A β-sheet is an awkward surface to bind. Its edge presents backbone groups that need precisely aligned hydrogen-bond partners, while its face mixes oily side chains with charges that are costly to pull out of water. The target here, a TonB C-terminal domain-containing protein from unclassified Elusimicrobiota, poses both challenges to a 93-residue minibinder. All structures and outcomes below come from computer models of the complex, not from measurements.

Target sequence: MGNRRILKRVSPVSPDWVATRSLDLTVTVRFQVLPDGRVKPGAVIQKTSGFPDIDTRAIKALSQWRFQPVEAKAGAAEVWGRVTFRFTS

Starting binder: NFTEKDKDYTLVLGKTQEEFVKEIVELAYEALEEAELFKKVDDPEVQKNRKDLLKAIKLLLKNVDKPKKFEEKMKKFLKKAAKFQYAIRRYLQ

Here is the predicted structure of the unmutated complex.
């Protein structure tokens, strides 16, 4: 069981109305990492920001992340994770 | 378990299957408690999403010992929970 370093991070694009309204939003995404380091399709919102547009932006950003691959022997397992993104200003 | 904190995000990775199931089951019981608080709200959208959420929770909890089926039911549960939150936010607005 090794730790998986983040090799590529992508920040969600914050829409202008978050800053214009001075909002501080968070969203938690539940996802899996494949043995090759990709984020498995089908990530879901664990805790909504309250705004579908923000939640969608978070999933889109996370889908572009890449993690350190692991040695895959005999059907390597996916690894569960969650990430909370902050949208501020 | 691996945790990484940044000003813009917090990541937790490397949960075992048992830890993952426990976290989701705890979320399901929290969702049940919240749904009960909205039991008497006279709003069709709130009640439809509340009903859908309760069904999703029941199916989730019936499958805690079946990893593939639990994953399927967890995804539906979380989607219904988010829709319920959108409905109550709109109702309270």
């Amino acid at each position: 069981m090794g730790n998986r370093r983040i090799l590529k991070r992508v920040s969600p694009v914050s829409p202008d109305w978050v800053a214009t309204r001075s909002l501080d939003l968070t969203v938690t995404v539940r996802f899996q990492v494949l043995p090759d380091g990709r984020v498995k399709p089908g990530a879901v919102i664990q805790k909504t920001s309250g705004f579908p547009d923000i939640d969608t932006r978070a999933i889109k950003a996370l889908s572009q992340w890449r993690f350190q691959p692991v040695e895959a022997k005999a059907g390597a397992a996916e690894v569960w994770g969650r990430v909370t993104f902050r949208f501020t200003s | 378990n691996f945790t990484e904190k940044d000003k813009d995000y917090t990541l937790v990775l490397g949960k075992t299957q048992e830890e993952f199931v426990k976290e989701i089951v705890e979320l399901a019981y929290e969702a049940l408690e919240e749904a009960e608080l909205f039991k008497k709200v006279d709003d069709p959208e709130v009640q439809k999403n509340r009903k859908d959420l309760l069904k999703a929770i029941k199916l989730l909890l019936k499958n805690v010992d079946k990893p593939k089926k639990f994953e399927e039911k967890m995804k539906k549960f979380l989607k219904k929970a988010a829709k319920f939150q959108y409905a109550i936010r709109r109702y309270l607005q």

The binder lays its second strand along target residues 80–86 and sets helices 1 and 3 against the sheet. Each candidate makes replacements in the parent, the best design so far, beginning with this one.

## Candidate 1

Problem: The binder's loop residue D8 pairs backbones with target R86, and L13 in strand 2 nestles among target R4, F31, V33, F67 and V79. What does D8→N + L13→T do?

Solution: It is predicted to diminish binding sharply. N8 keeps the pairing, but T13 only grazes the target, and binder G14 loses its backbone bond to target W80. Threonine is probably too short and polar for this largely oily pocket.

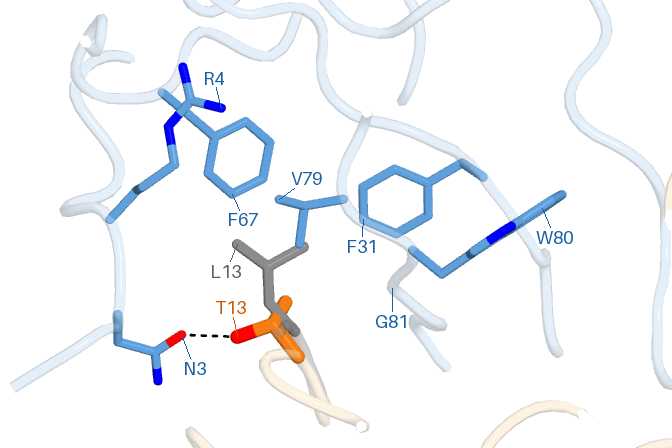
L13→T near target F31, F67 and V79, with the old side chain gray, the new one orange and target residues blue. Throughout, dashed lines are the polar contacts of just the one model drawn; a bond that most other predictions lack is treated as absent in the text.

## Candidate 2

Problem: How does E4→Y + V12→A fare? E4 in strand 1 forms a salt bridge with target R9, while V12 in strand 2 meets target R82 through both backbone and side chain.

Solution: Predicted binding diminishes. Y4 hardly reaches R9, whereas A12 retains both kinds of contact. The lost charge pair or alanine's weaker preference for strands could be responsible.

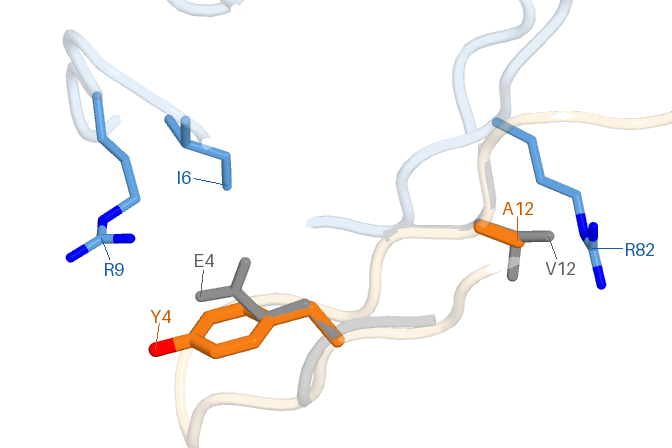
E4→Y + V12→A with target I6, R9 and R82.

## Candidate 3

Problem: E23 in helix 1 forms salt bridges with target R30 and R82, and L78 in helix 3 rests on target R30, V44 and Q46. What follows from E23→Q + L78→V?

Solution: The pair is predicted to diminish binding greatly. Q23 offers just a hydrogen bond to R30, and V78 touches V44 and I45 but leaves R30 and Q46. Lost charge and lost reach may both contribute.

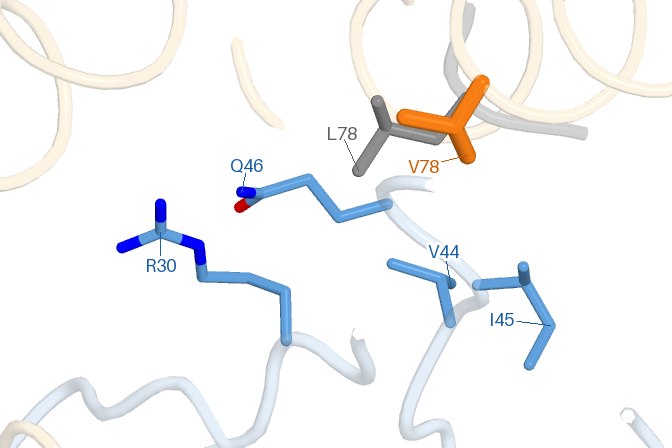
L78→V beside target R30, V44, I45 and Q46.

## Candidate 4

Problem: E33 in helix 1 has no lasting target contact. K75 in helix 3 hydrogen-bonds to the backbone of target G42 and leans on V44. Does E33→K + K75→Y matter?

Solution: Binding is predicted to stay about level, and the parent stands. K33 remains out of contact, and Y75 keeps V44 without the hydrogen bond. That bond may be dispensable, or offset by binder K79 newly touching V44.

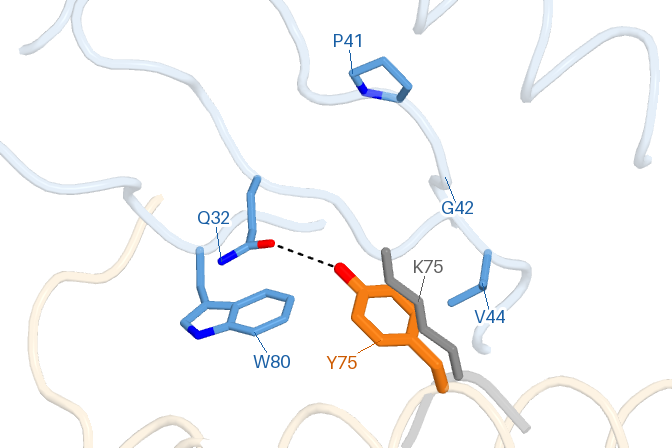
K75→Y near target G42 and V44.

## Candidate 5

Problem: F2 in strand 1 lies against target N3, and L78 spans target R30, V44 and Q46. What comes of F2→G + L78→M?

Solution: These replacements are predicted to diminish binding. G2 makes no persistent contact, M78 keeps only Q46, and binder Y86 loses its hydrogen bond to target D55. Flexible methionine may seat the helix less firmly, though removing the F2 ring could also count.

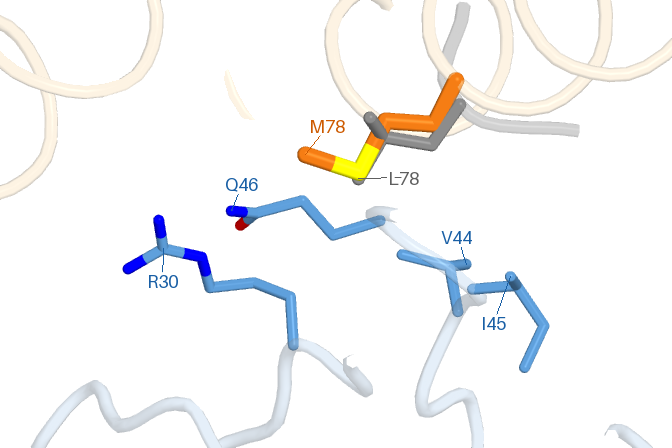
L78→M with target R30, V44, I45 and Q46.

## Candidate 6

Problem: The binder's loop residue K15 sits near the like charge of target R82, and L78 again touches target R30, V44 and Q46. What about K15→Q + L78→F?

Solution: Together they are predicted to boost binding, and this becomes the parent. Q15 hydrogen-bonds to target R30 and pairs backbones with W80. F78 adds I45 to leucine's contacts. Relieved repulsion and a broader nonpolar surface are both plausible causes.

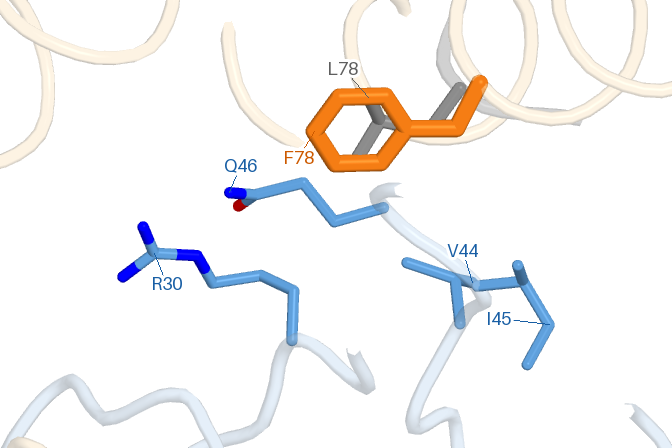
L78→F against target R30, V44, I45 and Q46.

## Candidate 7

Problem: D8 pairs with the backbone of target R86. E23 bridges target R30 and R82 and now also hydrogen-bonds to Q46. How does the complex respond to D8→Y + E23→Q?

Solution: The models predict diminished binding. Y8 preserves the pairing, while Q23 turns the salt bridges into hydrogen bonds. An amide of similar shape apparently cannot stand in for a negative charge between arginines.

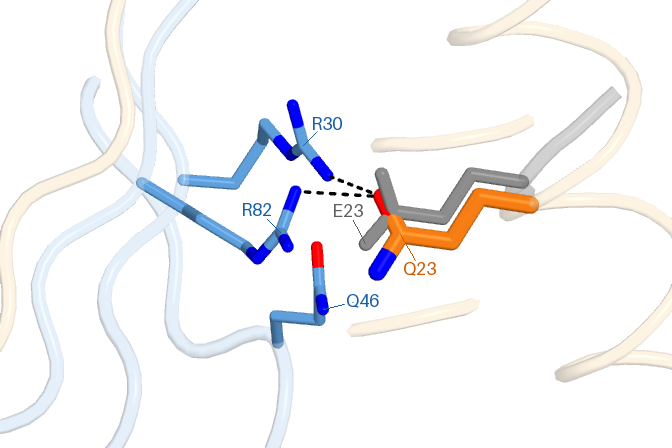
E23→Q near target R30, Q46 and R82.

## Candidate 8

Problem: E4 pairs with target R9, and F78 covers target R30, V44, I45 and Q46. What is the effect of E4→M + F78→R?

Solution: Binding is expected to diminish. M4 trades the salt bridge for contact with target I6. R78 hydrogen-bonds to the backbone of I45 and Q46 but leaves R30, perhaps repelled by its like charge.

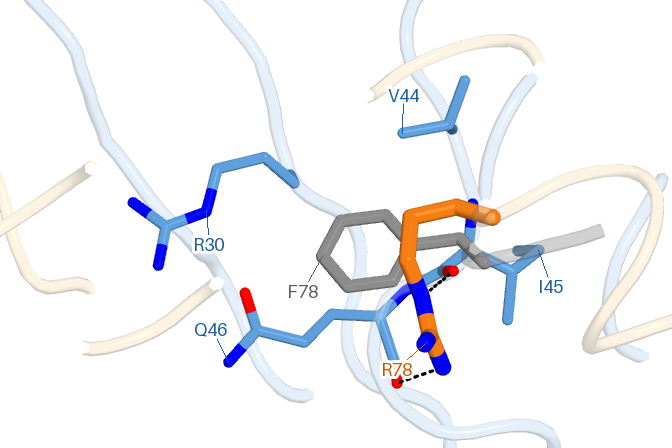
F78→R beside target R30, V44, I45 and Q46.

## Candidate 9

Problem: L27 in helix 1 touches target Q46, and E71 in helix 3 lies on target W80. Where does L27→Y + E71→L lead?

Solution: It is predicted to diminish binding. Y27 adds a hydrogen bond to the Q46 backbone and L71 keeps W80, but binder M74 loses target R30 and W80, and K75 loses G42. Helix 3 may have shifted, through either replacement.

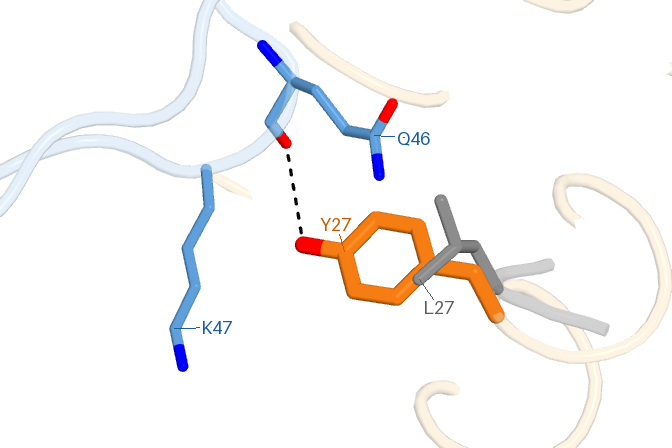
L27→Y next to target Q46 and K47.

## Candidate 10

Problem: K7, in a binder loop, just brushes target R86, while F78 lies across target R30, V44, I45 and Q46. What happens with K7→L + F78→Y?

Solution: Predicted binding diminishes steeply. L7 has no regular contact, and Y78 keeps the ring's partners while adding a hydrogen bond to Q46. Binder K75 and Y86 lose hydrogen bonds to target G42 and T48, so the hydroxyl may nudge helix 3, but the contacts explain little of so large a drop.

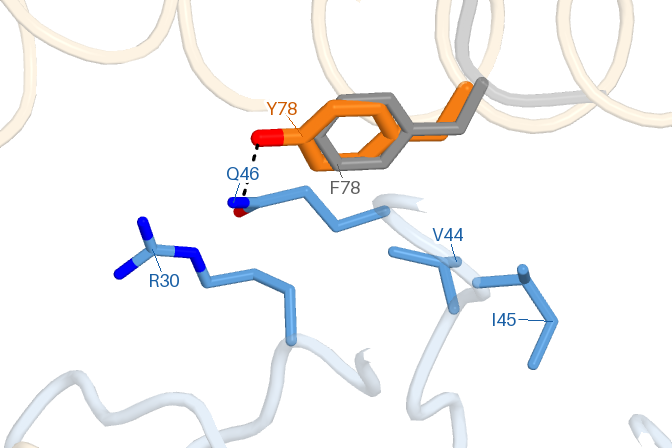
F78→Y with target R30, V44, I45 and Q46.

## Candidate 11

Problem: F20 in helix 1 rests on target R30 and W80, and E23 reaches target R30, R82 and Q46. How does F20→D + E23→D compare?

Solution: The combination is predicted to diminish binding. D20 forms a salt bridge with R30 and D23 with R82, but their contacts with W80 and Q46 vanish, as does binder Q15's bond to R30. Charge alone seems insufficient without reach and nonpolar cover.

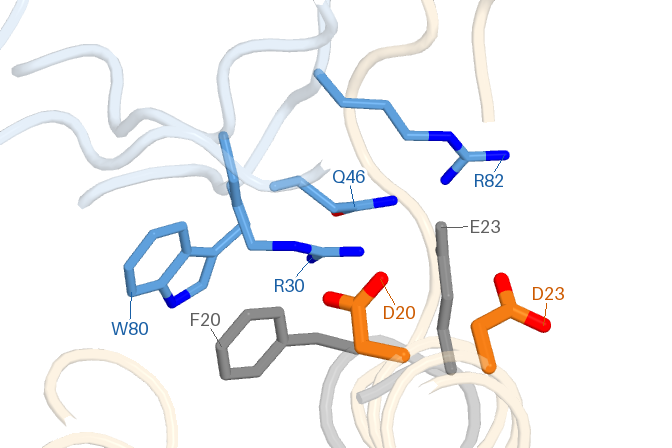
F20→D + E23→D among target R30, Q46, W80 and R82.

## Candidate 12

Problem: L11 in strand 2 tucks against target I6, F31 and V83, and M74 in helix 3 touches target R30 and W80. What results from L11→P + M74→H?

Solution: Diminished binding is the prediction. P11 finds hydrophobic partners but not F31, and H74 keeps only W80. Binder D8, E4 and Y9 lose polar bonds to target R86 and R9, suggesting that proline distorts the strand.

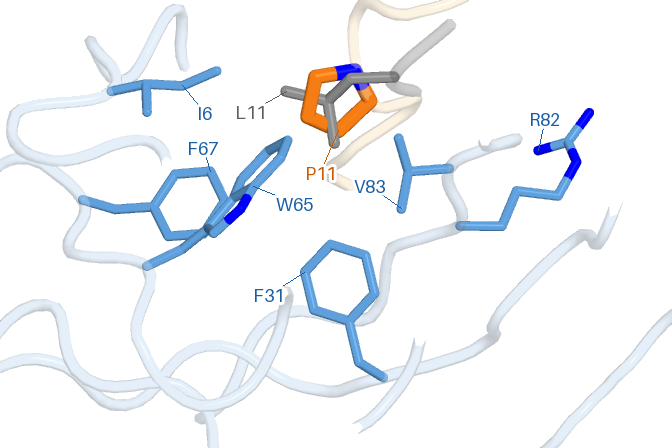
L11→P near target I6, F31, W65, F67 and V83.

## Candidate 13

Problem: In helix 3, K75 engages target G42 and V44, and Q85 lies against target T48. What does K75→R + Q85→L bring?

Solution: Predicted binding is essentially unchanged, so the parent stays. R75 reproduces lysine's contacts, as a long cationic donor can, and L85 only skims T48. Neither position looks very demanding.

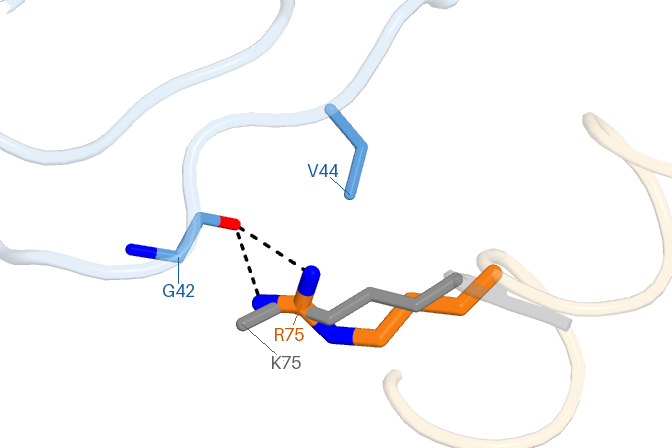
K75→R beside target G42 and V44.

## Candidate 14

Problem: L11 meets target I6, F31 and V83, and M74 lies over target R30 and W80. How does L11→F + M74→R turn out?

Solution: It is predicted to diminish binding severely. F11 exchanges F31 for F67, R74 leaves R30, and binder K75 loses target G42 and V44. The ring may crowd the pocket, and a positive charge probably sits poorly near R30.

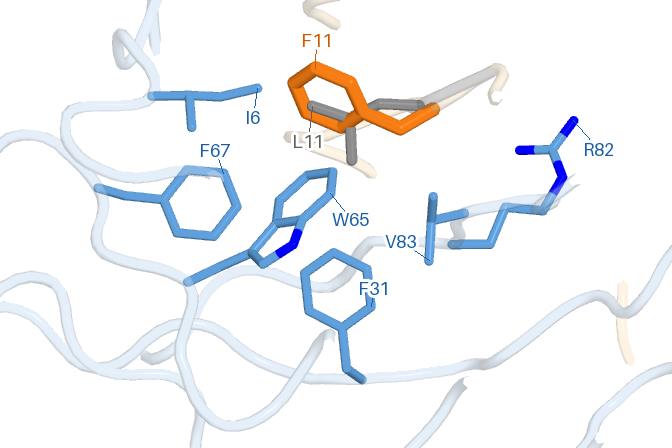
L11→F near target I6, F31, F67 and V83.

## Candidate 15

Problem: E4 has its salt bridge to target R9, and E71 touches target W80. Does E4→K + E71→P alter the picture?

Solution: Little change in binding is predicted, and the parent is retained. K4 gives up the bridge, while P71 still touches W80. Unless proline compensates, the bridge matters little, which points toward the accompanying replacements in candidates 2 and 8.

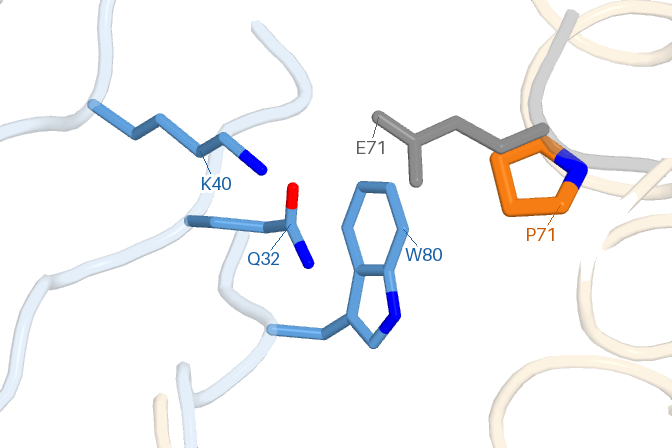
E71→P with target Q32, K40 and W80.

## Candidate 16

Problem: Q15 hydrogen-bonds to target R30 and the W80 backbone, and E23 pairs with target R30 and R82. What is the outcome of Q15→Y + E23→K?

Solution: This is predicted to diminish binding drastically. Y15 lies on target W80 and G81 and hydrogen-bonds to R82, but K23 scarcely touches R30 and the salt bridges are gone. Reversing the charge beside the arginines is the likeliest cause.

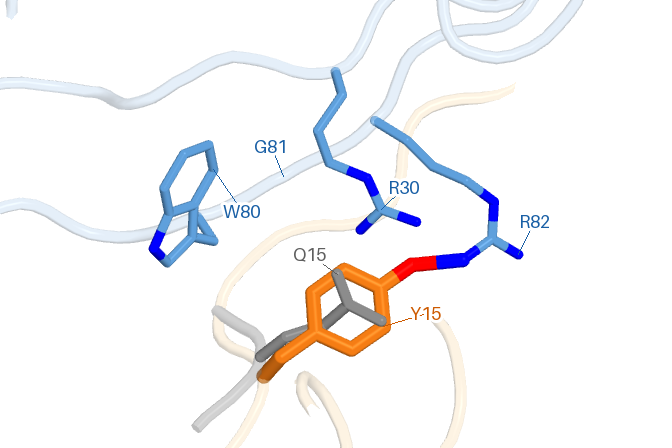
Q15→Y near target R30, W80, G81 and R82.

## Candidate 17

Problem: F20 contacts target R30 and W80, and E71 also lies on W80. What do we get from F20→V + E71→K?

Solution: The pair is predicted to boost binding and is carried forward. V20 keeps both partners with less bulk. K71 retains W80 and hydrogen-bonds to target Q32, despite the like charge of target K40 nearby. Binder R89 gains a hydrogen bond to target G50, while Q15 loses its W80 pairing. A better fit of the helices is plausible, but neither replacement can be credited alone.

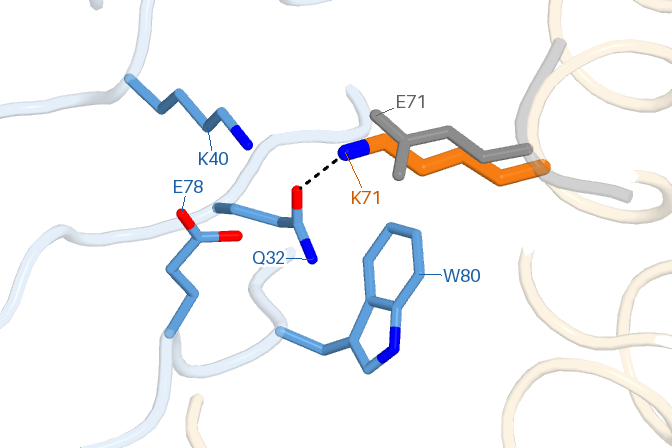
E71→K among target Q32, K40, E78 and W80.

## What the target wants

Candidate 17 is the best design overall, carrying K15→Q + F20→V + E71→K + L78→F. Its modelled interface is confident, and it is predicted to bind far better than the starting binder.

Final binder: NFTEKDKDYTLVLGQTQEEVVKEIVELAYEALEEAELFKKVDDPEVQKNRKDLLKAIKLLLKNVDKPKKFKEKMKKFFKKAAKFQYAIRRYLQ

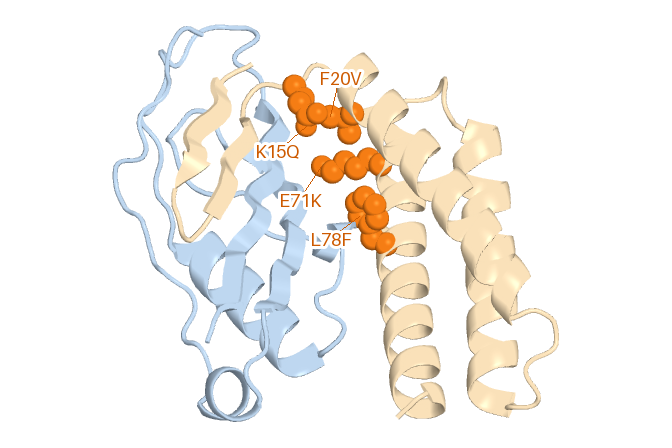
The final complex, with the target pale blue, the binder pale orange and the side chains that differ from the start as orange spheres.

Because replacements came in pairs, preferences at single positions are inferences. The predictions favor a regular strand pairing with target residues 80–86, with binder Y9, L11 and L13 covering the mostly hydrophobic patch beside it. Leucine suits 11 and 13; designs with proline or phenylalanine at 11, or threonine at 13, fare worse.

Around target R30 and R82, the predictions favor glutamate at binder position 23, where every neutral, shorter or positive substitute comes with a predicted loss, and neutral glutamine at 15. They favor nonpolar cover for target R30 and W80 from V20 and M74, and phenylalanine at 78 across target R30 and V44–Q46. Lysine at 71 can touch W80 while reaching Q32, and binder positions 4, 75 and 85 appear tolerant.

The main things to avoid are positive charge at 23, 74 or 78, a hydroxyl on the ring at 78, and giving up nonpolar contact for an extra polar bond.